Student: How does the starting design sit on its target, the UPF0102 protein K1I37_09885 from Alicyclobacillus?

Target: MSINSGRSPSSVGRQGERIVCDYLHKCLGWDVVDRNVRTRFGELDIVAHTPGKYIFVEVKTRTSARFGSPIDAVTPLKSLRLMQQSCAYFATRAIVPDAFDICLDVVGITLARDSGALTSLVHTRLLP

Starting nanobody: EVQLVESGGGLVQAGGSLRLSCVASGITLSNRVLAWYRQPPGNERDWVATIRRDYVMQADSVKGRFTVSRDNAKNTLYLQMNSLEPEDTATYYCWDQEENIWGQGTLVTVSS

Co-folded model of the target and the binder:
Amino acid sequence: MSINSGRSPSSVGRQGERIVCDYLHKCLGWDVVDRNVRTRFGELDIVAHTPGKYIFVEVKTRTSARFGSPIDAVTPLKSLRLMQQSCAYFATRAIVPDAFDICLDVVGITLARDSGALTSLVHTRLLP
Amino acid sequence: EVQLVESGGGLVQAGGSLRLSCVASGITLSNRVLAWYRQPPGNERDWVATIRRDYVMQADSVKGRFTVSRDNAKNTLYLQMNSLEPEDTATYYCWDQEENIWGQGTLVTVSS
Repeated sequence: MSINSGRSPSSVGRQGERIVCDYLHKCLGWDVVDRNVRTRFGELDIVAHTPGKYIFVEVKTRTSARFGSPIDAVTPLKSLRLMQQSCAYFATRAIVPDAFDICLDVVGITLARDSGALTSLVHTRLLP
Repeated sequence: EVQLVESGGGLVQAGGSLRLSCVASGITLSNRVLAWYRQPPGNERDWVATIRRDYVMQADSVKGRFTVSRDNAKNTLYLQMNSLEPEDTATYYCWDQEENIWGQGTLVTVSS
């Protein structure tokens, strides 16, 4: 008799990124130009573009808990690391950042444990 | 500058309805991406629905019960809330994506 344990951690993370990409593209109208970009400072989850802006988006995905699951606060150190990653991104792609506003966002989502339904979404602009 | 002012909140019985309004000044709402968020007591602000042109996306928890619309002549975003449940109790905010501007919120309390 086998036991179905539900989703694996990597499957939940991939589902979370798909949901956030759909939210950014379909709901907000943003152009998602890159995903899972590796830099020497770590991985960028999503890179999006709108006229005059590049937006770097970190995705946080969690499953529902009985008492709710607010997104962990993003520390100043995490914000600095994301800024370092964005600078590395521009350098390797020869993008002139002076032509764009640079935004850093976190999108946290909560999925229902059993159904995978989107039960909450919080979108926070860290920078500017 | 841009300002968003929410109104229409109040106390309502479970199963009831309310219509929230978000009146904008300093911008014209046509062609903008606008959203409703809510903050339940003691919790983080959470997405409810967004409208972009003729496309509307809603959180699964409110599908079939809430309707987002926009009246460009009145420069107003609406949230029609039907079949309200105690879990819908929250301060409701409107948001303009382009300027990243929030209103001050309007409190909705749903009693059982």

Tutor: Numbering each chain sequentially, the binder's V33, T50, R52, Y55, M57 and W95 gather around target K26 to G29, at the end of a helix. In the framework, W47 pairs its backbone with target L121, and Y37 hydrogen-bonds to target Y23. All structures and binding changes here are computed, not measured.

Student: The first trial is T50D/Y55F. T50 rests on target C27, and Y55 on K26 and C27. A colleague expects weaker binding. Is that the prediction?

Tutor: Yes, and no reliable pose emerges. Burying a charge or losing the tyrosine hydroxyl could each be responsible. The start remains the template, our best design so far.

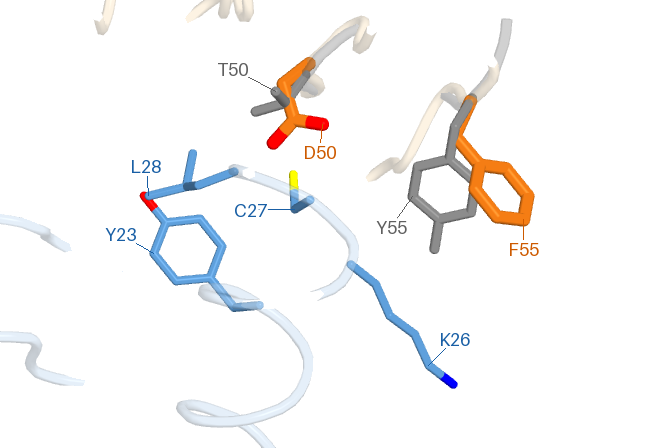
T50D/Y55F laid onto the template's pose near target Y23 and K26 to L28, with old side chains gray, new ones orange and target residues blue. Only one of the repeated predictions is pictured each time, with dashes for its possible hydrogen bonds; the text goes by what most predictions agree on, which may be fewer bonds.

Student: In V56I/N100D, V56 has no steady contact and N100 grazes target R125. Is this predicted to bind better?

Tutor: No, worse, with an uncertain pose. Aspartate might seem to suit arginine, but its effect can't be separated from that of V56I.

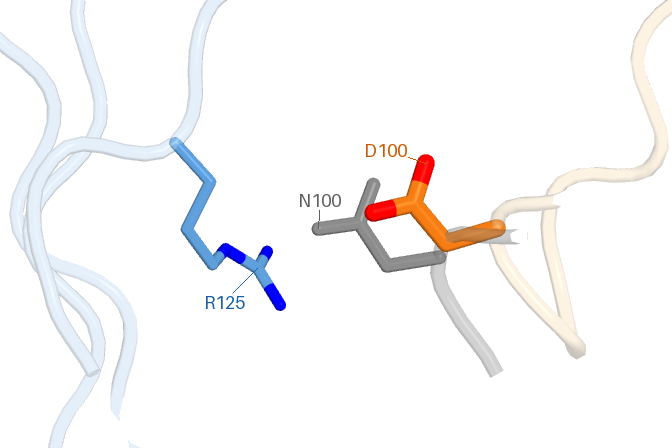
N100D beside target R125.

Student: Would T50W alone, at that contact with target C27, bind less well?

Tutor: Yes, it is predicted to, and the pose is unresolved. Tryptophan is probably too bulky here.

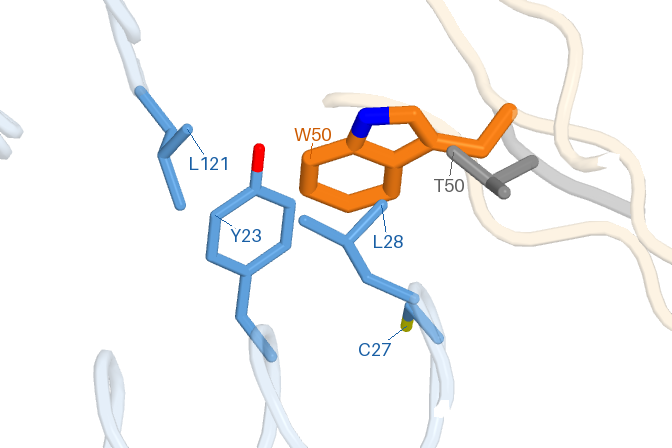
T50W near target Y23, C27, L28 and L121.

Student: V33 lies against target L28. Does V33A leave binding intact?

Tutor: Yes, and predicted binding improves greatly, so this becomes the template. Alanine still touches L28, and binder R52 gains target C27 and L28, although W47 loses its backbone bond to target L121. The smaller side chain may let the helix end settle closer.

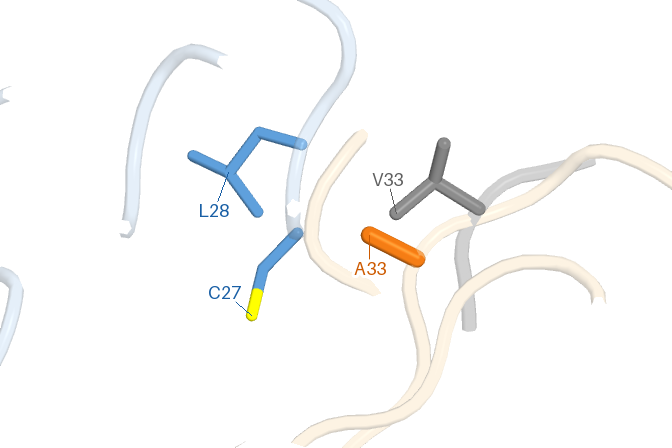
V33A beside target C27 and L28.

Student: Q97 contacts target L28 and W30. My colleague thinks Q97I weakens binding. Do the predictions agree?

Tutor: No, binding is comparable, and the template stays. Isoleucine keeps both contacts. Binder E98 and N100 engage target K53 and R125, but W47 and D60 lose contacts, perhaps offsetting that.

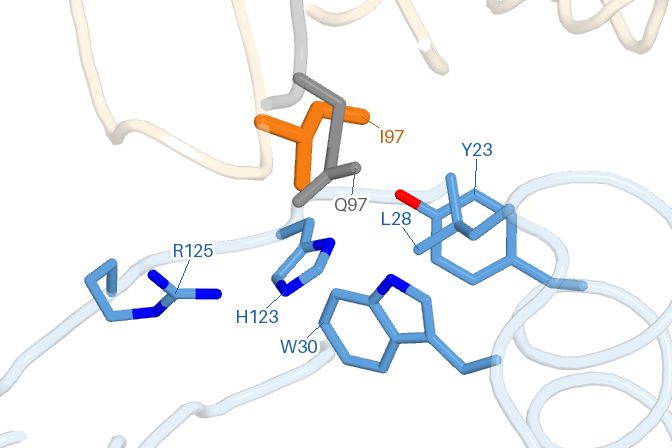
Q97I near target L28, W30 and H123.

Student: N31D/Q97I adds an edit at N31, which has no steady contact. Is that the better binder?

Tutor: No, it is predicted to be comparable and isn't kept. D31 stays off the target, and I97 touches only L28.

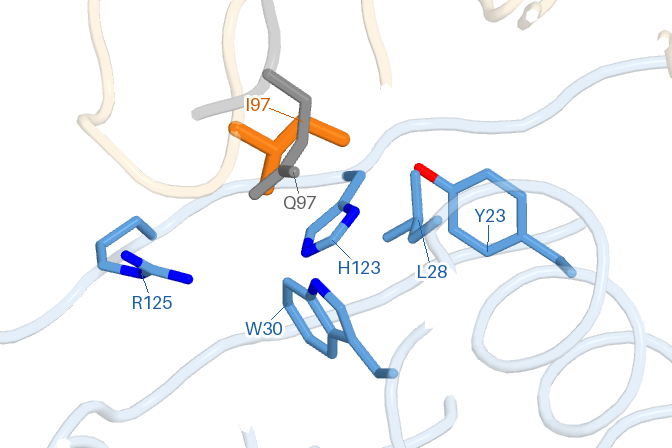
Q97I near target L28, W30 and R125.

Student: T50 now lies against target Y23, and Y55 still against K26 and C27. Would T50V/Y55W bind less well?

Tutor: Yes, far less well in the prediction, with no dependable pose. Losing threonine's hydroxyl or enlarging the ring could each disturb the fit.

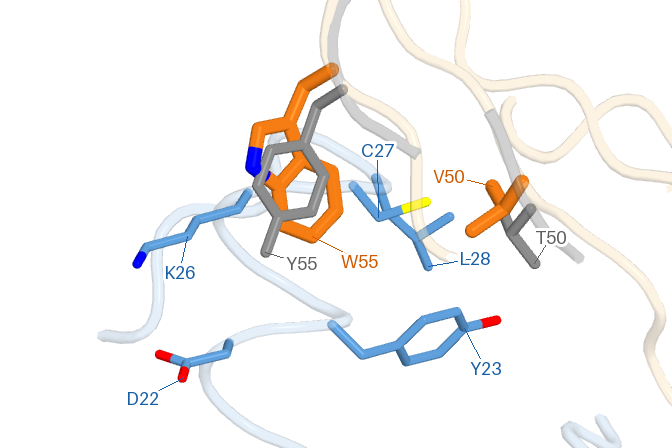
T50V/Y55W near target Y23, K26 and C27.

Student: N31D/Q97I/E99S revisits Q97, on target L28 and W30, and changes two residues without steady contacts. Does binding survive?

Tutor: Yes, it is predicted to improve, and all three edits enter the template. I97 keeps both contacts and S99 brushes target K53. Binder Y37 gains target V122 and a hydrogen bond to the H123 backbone, and N100 meets R125. Since N31D/Q97I was neutral, E99S seems to make the difference in this background, perhaps by letting the loop rearrange.

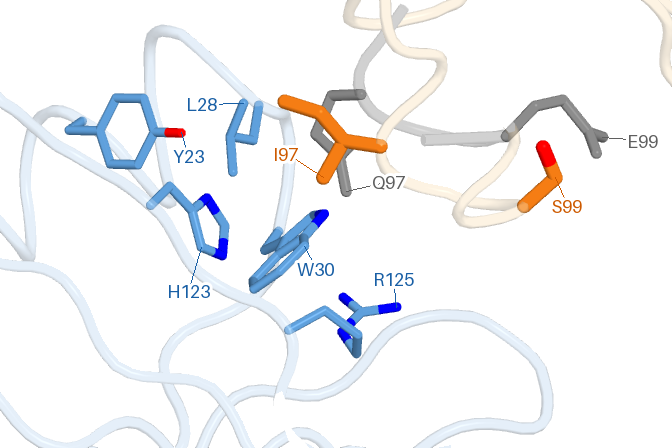
Q97I/E99S near target L28, W30, H123 and R125.

Student: The binder's R53 has no steady contact either. Is my colleague right to expect R53E to bind more poorly?

Tutor: Yes, predicted binding falls sharply. E53 makes no steady contact, and binder N100 loses target R125 while D46 and D60 gain contacts. That hardly explains the drop, though reversing the charge might alter the loop's shape or electrostatics.

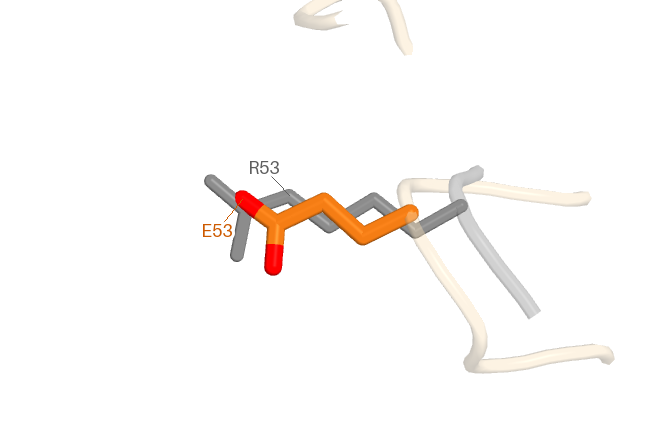
R53E, with no target residue close enough to be drawn.

Student: M57 touches target Y23 and C27, and I97 touches L28 and W30. Is M57L/I97V predicted to be better?

Tutor: Yes, and it becomes the template. L57 keeps Y23 and trades C27 for L118, while V97 keeps both partners. Compact hydrophobic side chains plausibly suit these nonpolar patches, but neither edit can be credited alone.

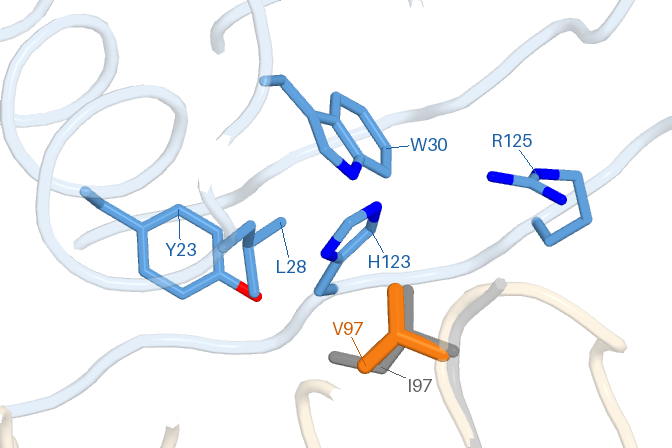
I97V near target L28, W30 and H123.

Student: Would Y55K, replacing the ring against target K26 and C27, bind less well?

Tutor: Yes, the predicted loss is large and the pose uncertain. Lysine gives up the flat packing surface and may be repelled by K26.

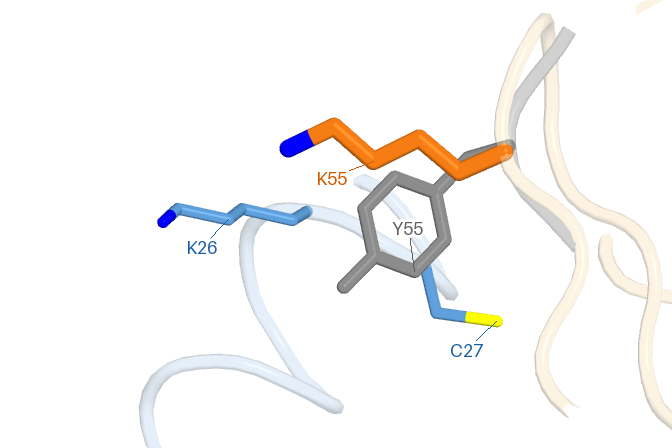
Y55K laid onto the template's pose beside target K26 and C27.

Student: R52 spans target C27 to G29, Y55 covers K26 and C27, and N100 meets R125. Does R52S/Y55H/N100S preserve binding?

Tutor: No, it is predicted to impair it badly, leaving no trustworthy pose. All three side chains shrink, which probably strips away packing.

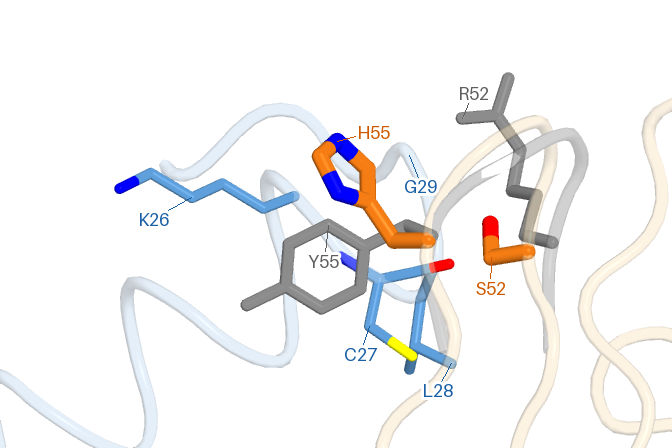
R52S/Y55H laid onto the template's pose near target K26 to G29.

Student: W95 touches target H123, E98 makes a backbone hydrogen bond with target K53, and N100 meets R125. My colleague expects W95E/E98D/N100K to be weaker. Is it?

Tutor: Yes, much weaker in the prediction. The pose shifts, E95 and D98 have no steady contacts, and K100 bonds to the H123 backbone while binder Y37 loses that bond. Replacing a large aromatic with a charge is a plausible cause, but it isn't isolated.

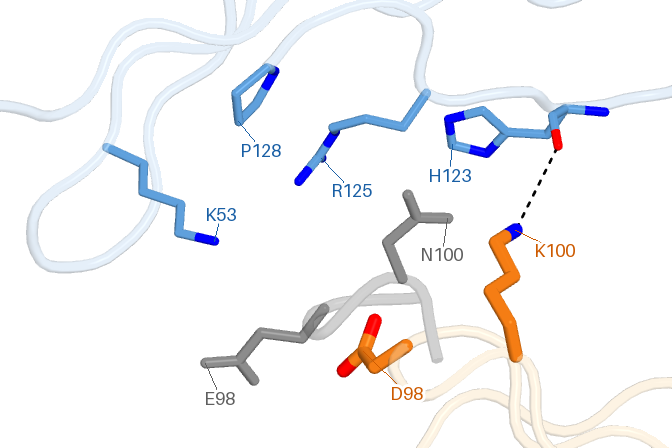
E98D/N100K near target K53, H123 and R125.

Student: R52V/L57I/N100G changes the residues on target C27 to G29, on Y23 and L118, and on R125, respectively. Is it predicted to be better?

Tutor: No, far worse, without a settled pose. Valine lacks arginine's reach, though isoleucine's branching or glycine's flexibility could also matter.

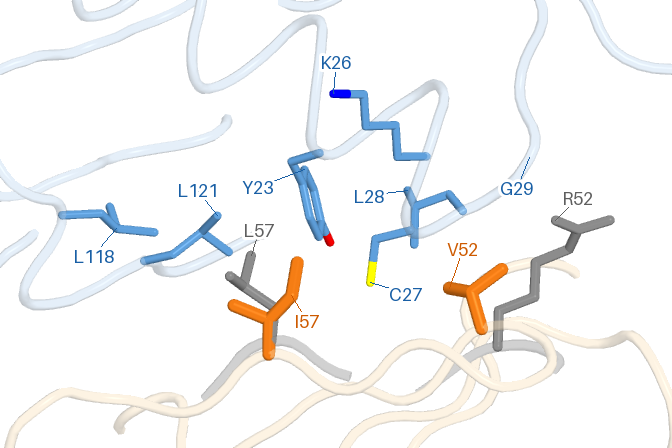
R52V/L57I laid onto the template's pose near target Y23, C27 to G29 and L118.

Student: Would R52I/L57F, again at the helix end and the Y23 and L118 patch, bind less well?

Tutor: Yes, far less well by prediction, and the pose is unreliable. Isoleucine may be too short, or phenylalanine too large.

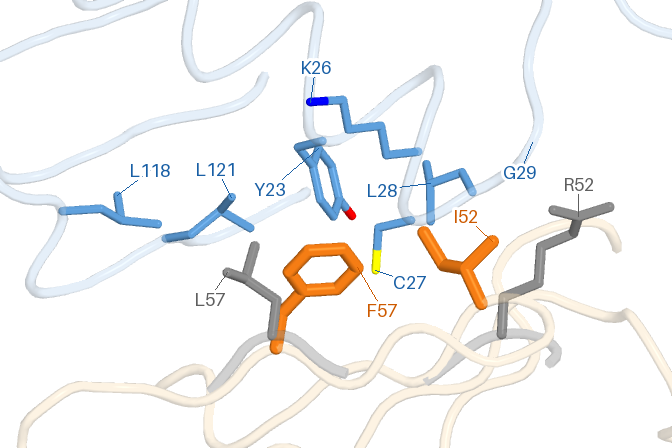
R52I/L57F laid onto the template's pose near target Y23, C27 to G29 and L118.

Student: R52K/N100Y keeps the positive charge by target C27 to G29 and puts a ring by R125. Does binding hold?

Tutor: No, predicted binding drops steeply, with no convincing pose. Arginine's flat tip may matter beyond its charge, but every R52 edit came with others, so that remains an inference.

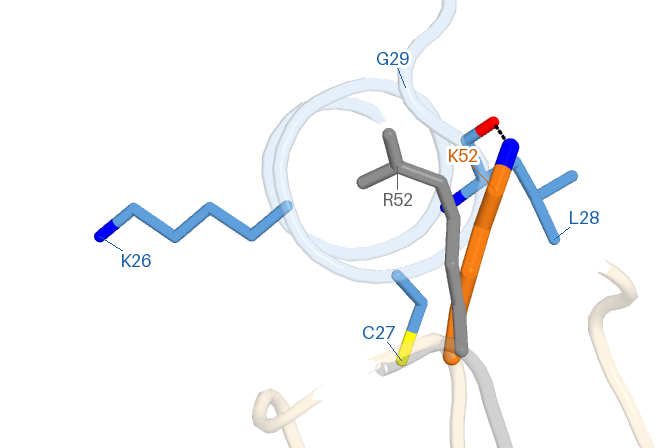
R52K near target K26 to G29.

Student: Does Y55W alone, against target K26 and C27, weaken binding as my colleague suspects?

Tutor: Yes, it is predicted to. Tryptophan keeps K26 but loses C27, suggesting that tyrosine's shape fits better.

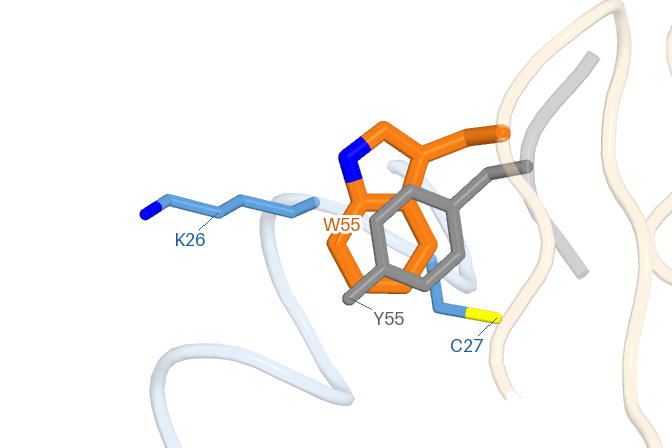
Y55W beside target K26 and C27.

Student: Which design is best overall?

Tutor: The template carrying N31D/V33A/M57L/Q97V/E99S. It has a confidently modelled interface and is predicted to bind far better than the start.

Final nanobody: EVQLVESGGGLVQAGGSLRLSCVASGITLSDRALAWYRQPPGNERDWVATIRRDYVLQADSVKGRFTVSRDNAKNTLYLQMNSLEPEDTATYYCWDVESNIWGQGTLVTVSS

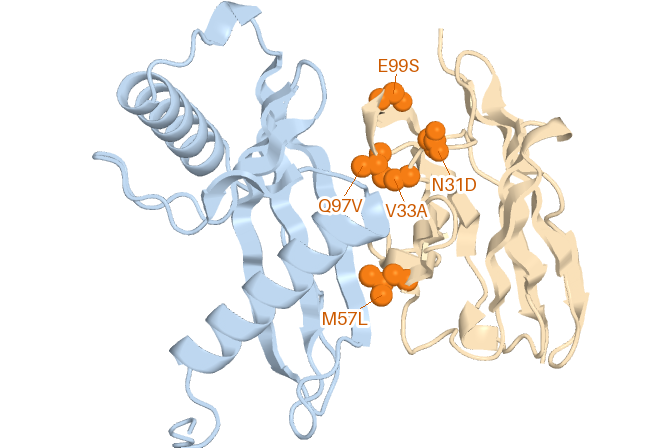
The final complex, with the target pale blue, the binder pale orange and side chains that differ from the start as orange spheres.

Student: So what does this target want from a binder?

Tutor: The predictions favor a close fit around its helix end, K26 to G29. On the binder, that means a small alanine at 33, tyrosine at 55, and probably threonine at 50 and arginine at 52. Leucine at 57 suits target Y23 and L118, and valine at 97 suits L28 and W30. Along the target strand from T119 to R125, the binder's Y37, W47, D60, W95 and N100 supply packing and hydrogen bonds, while E98 holds target K53 and serine is preferred to glutamate at 99.

The predictions argue against great bulk at 50, lysine or tryptophan at 55, and glutamate at 53, even though that position has no steady contact. Variants replacing R52 or W95 also fare badly, though the blame there is shared with other edits.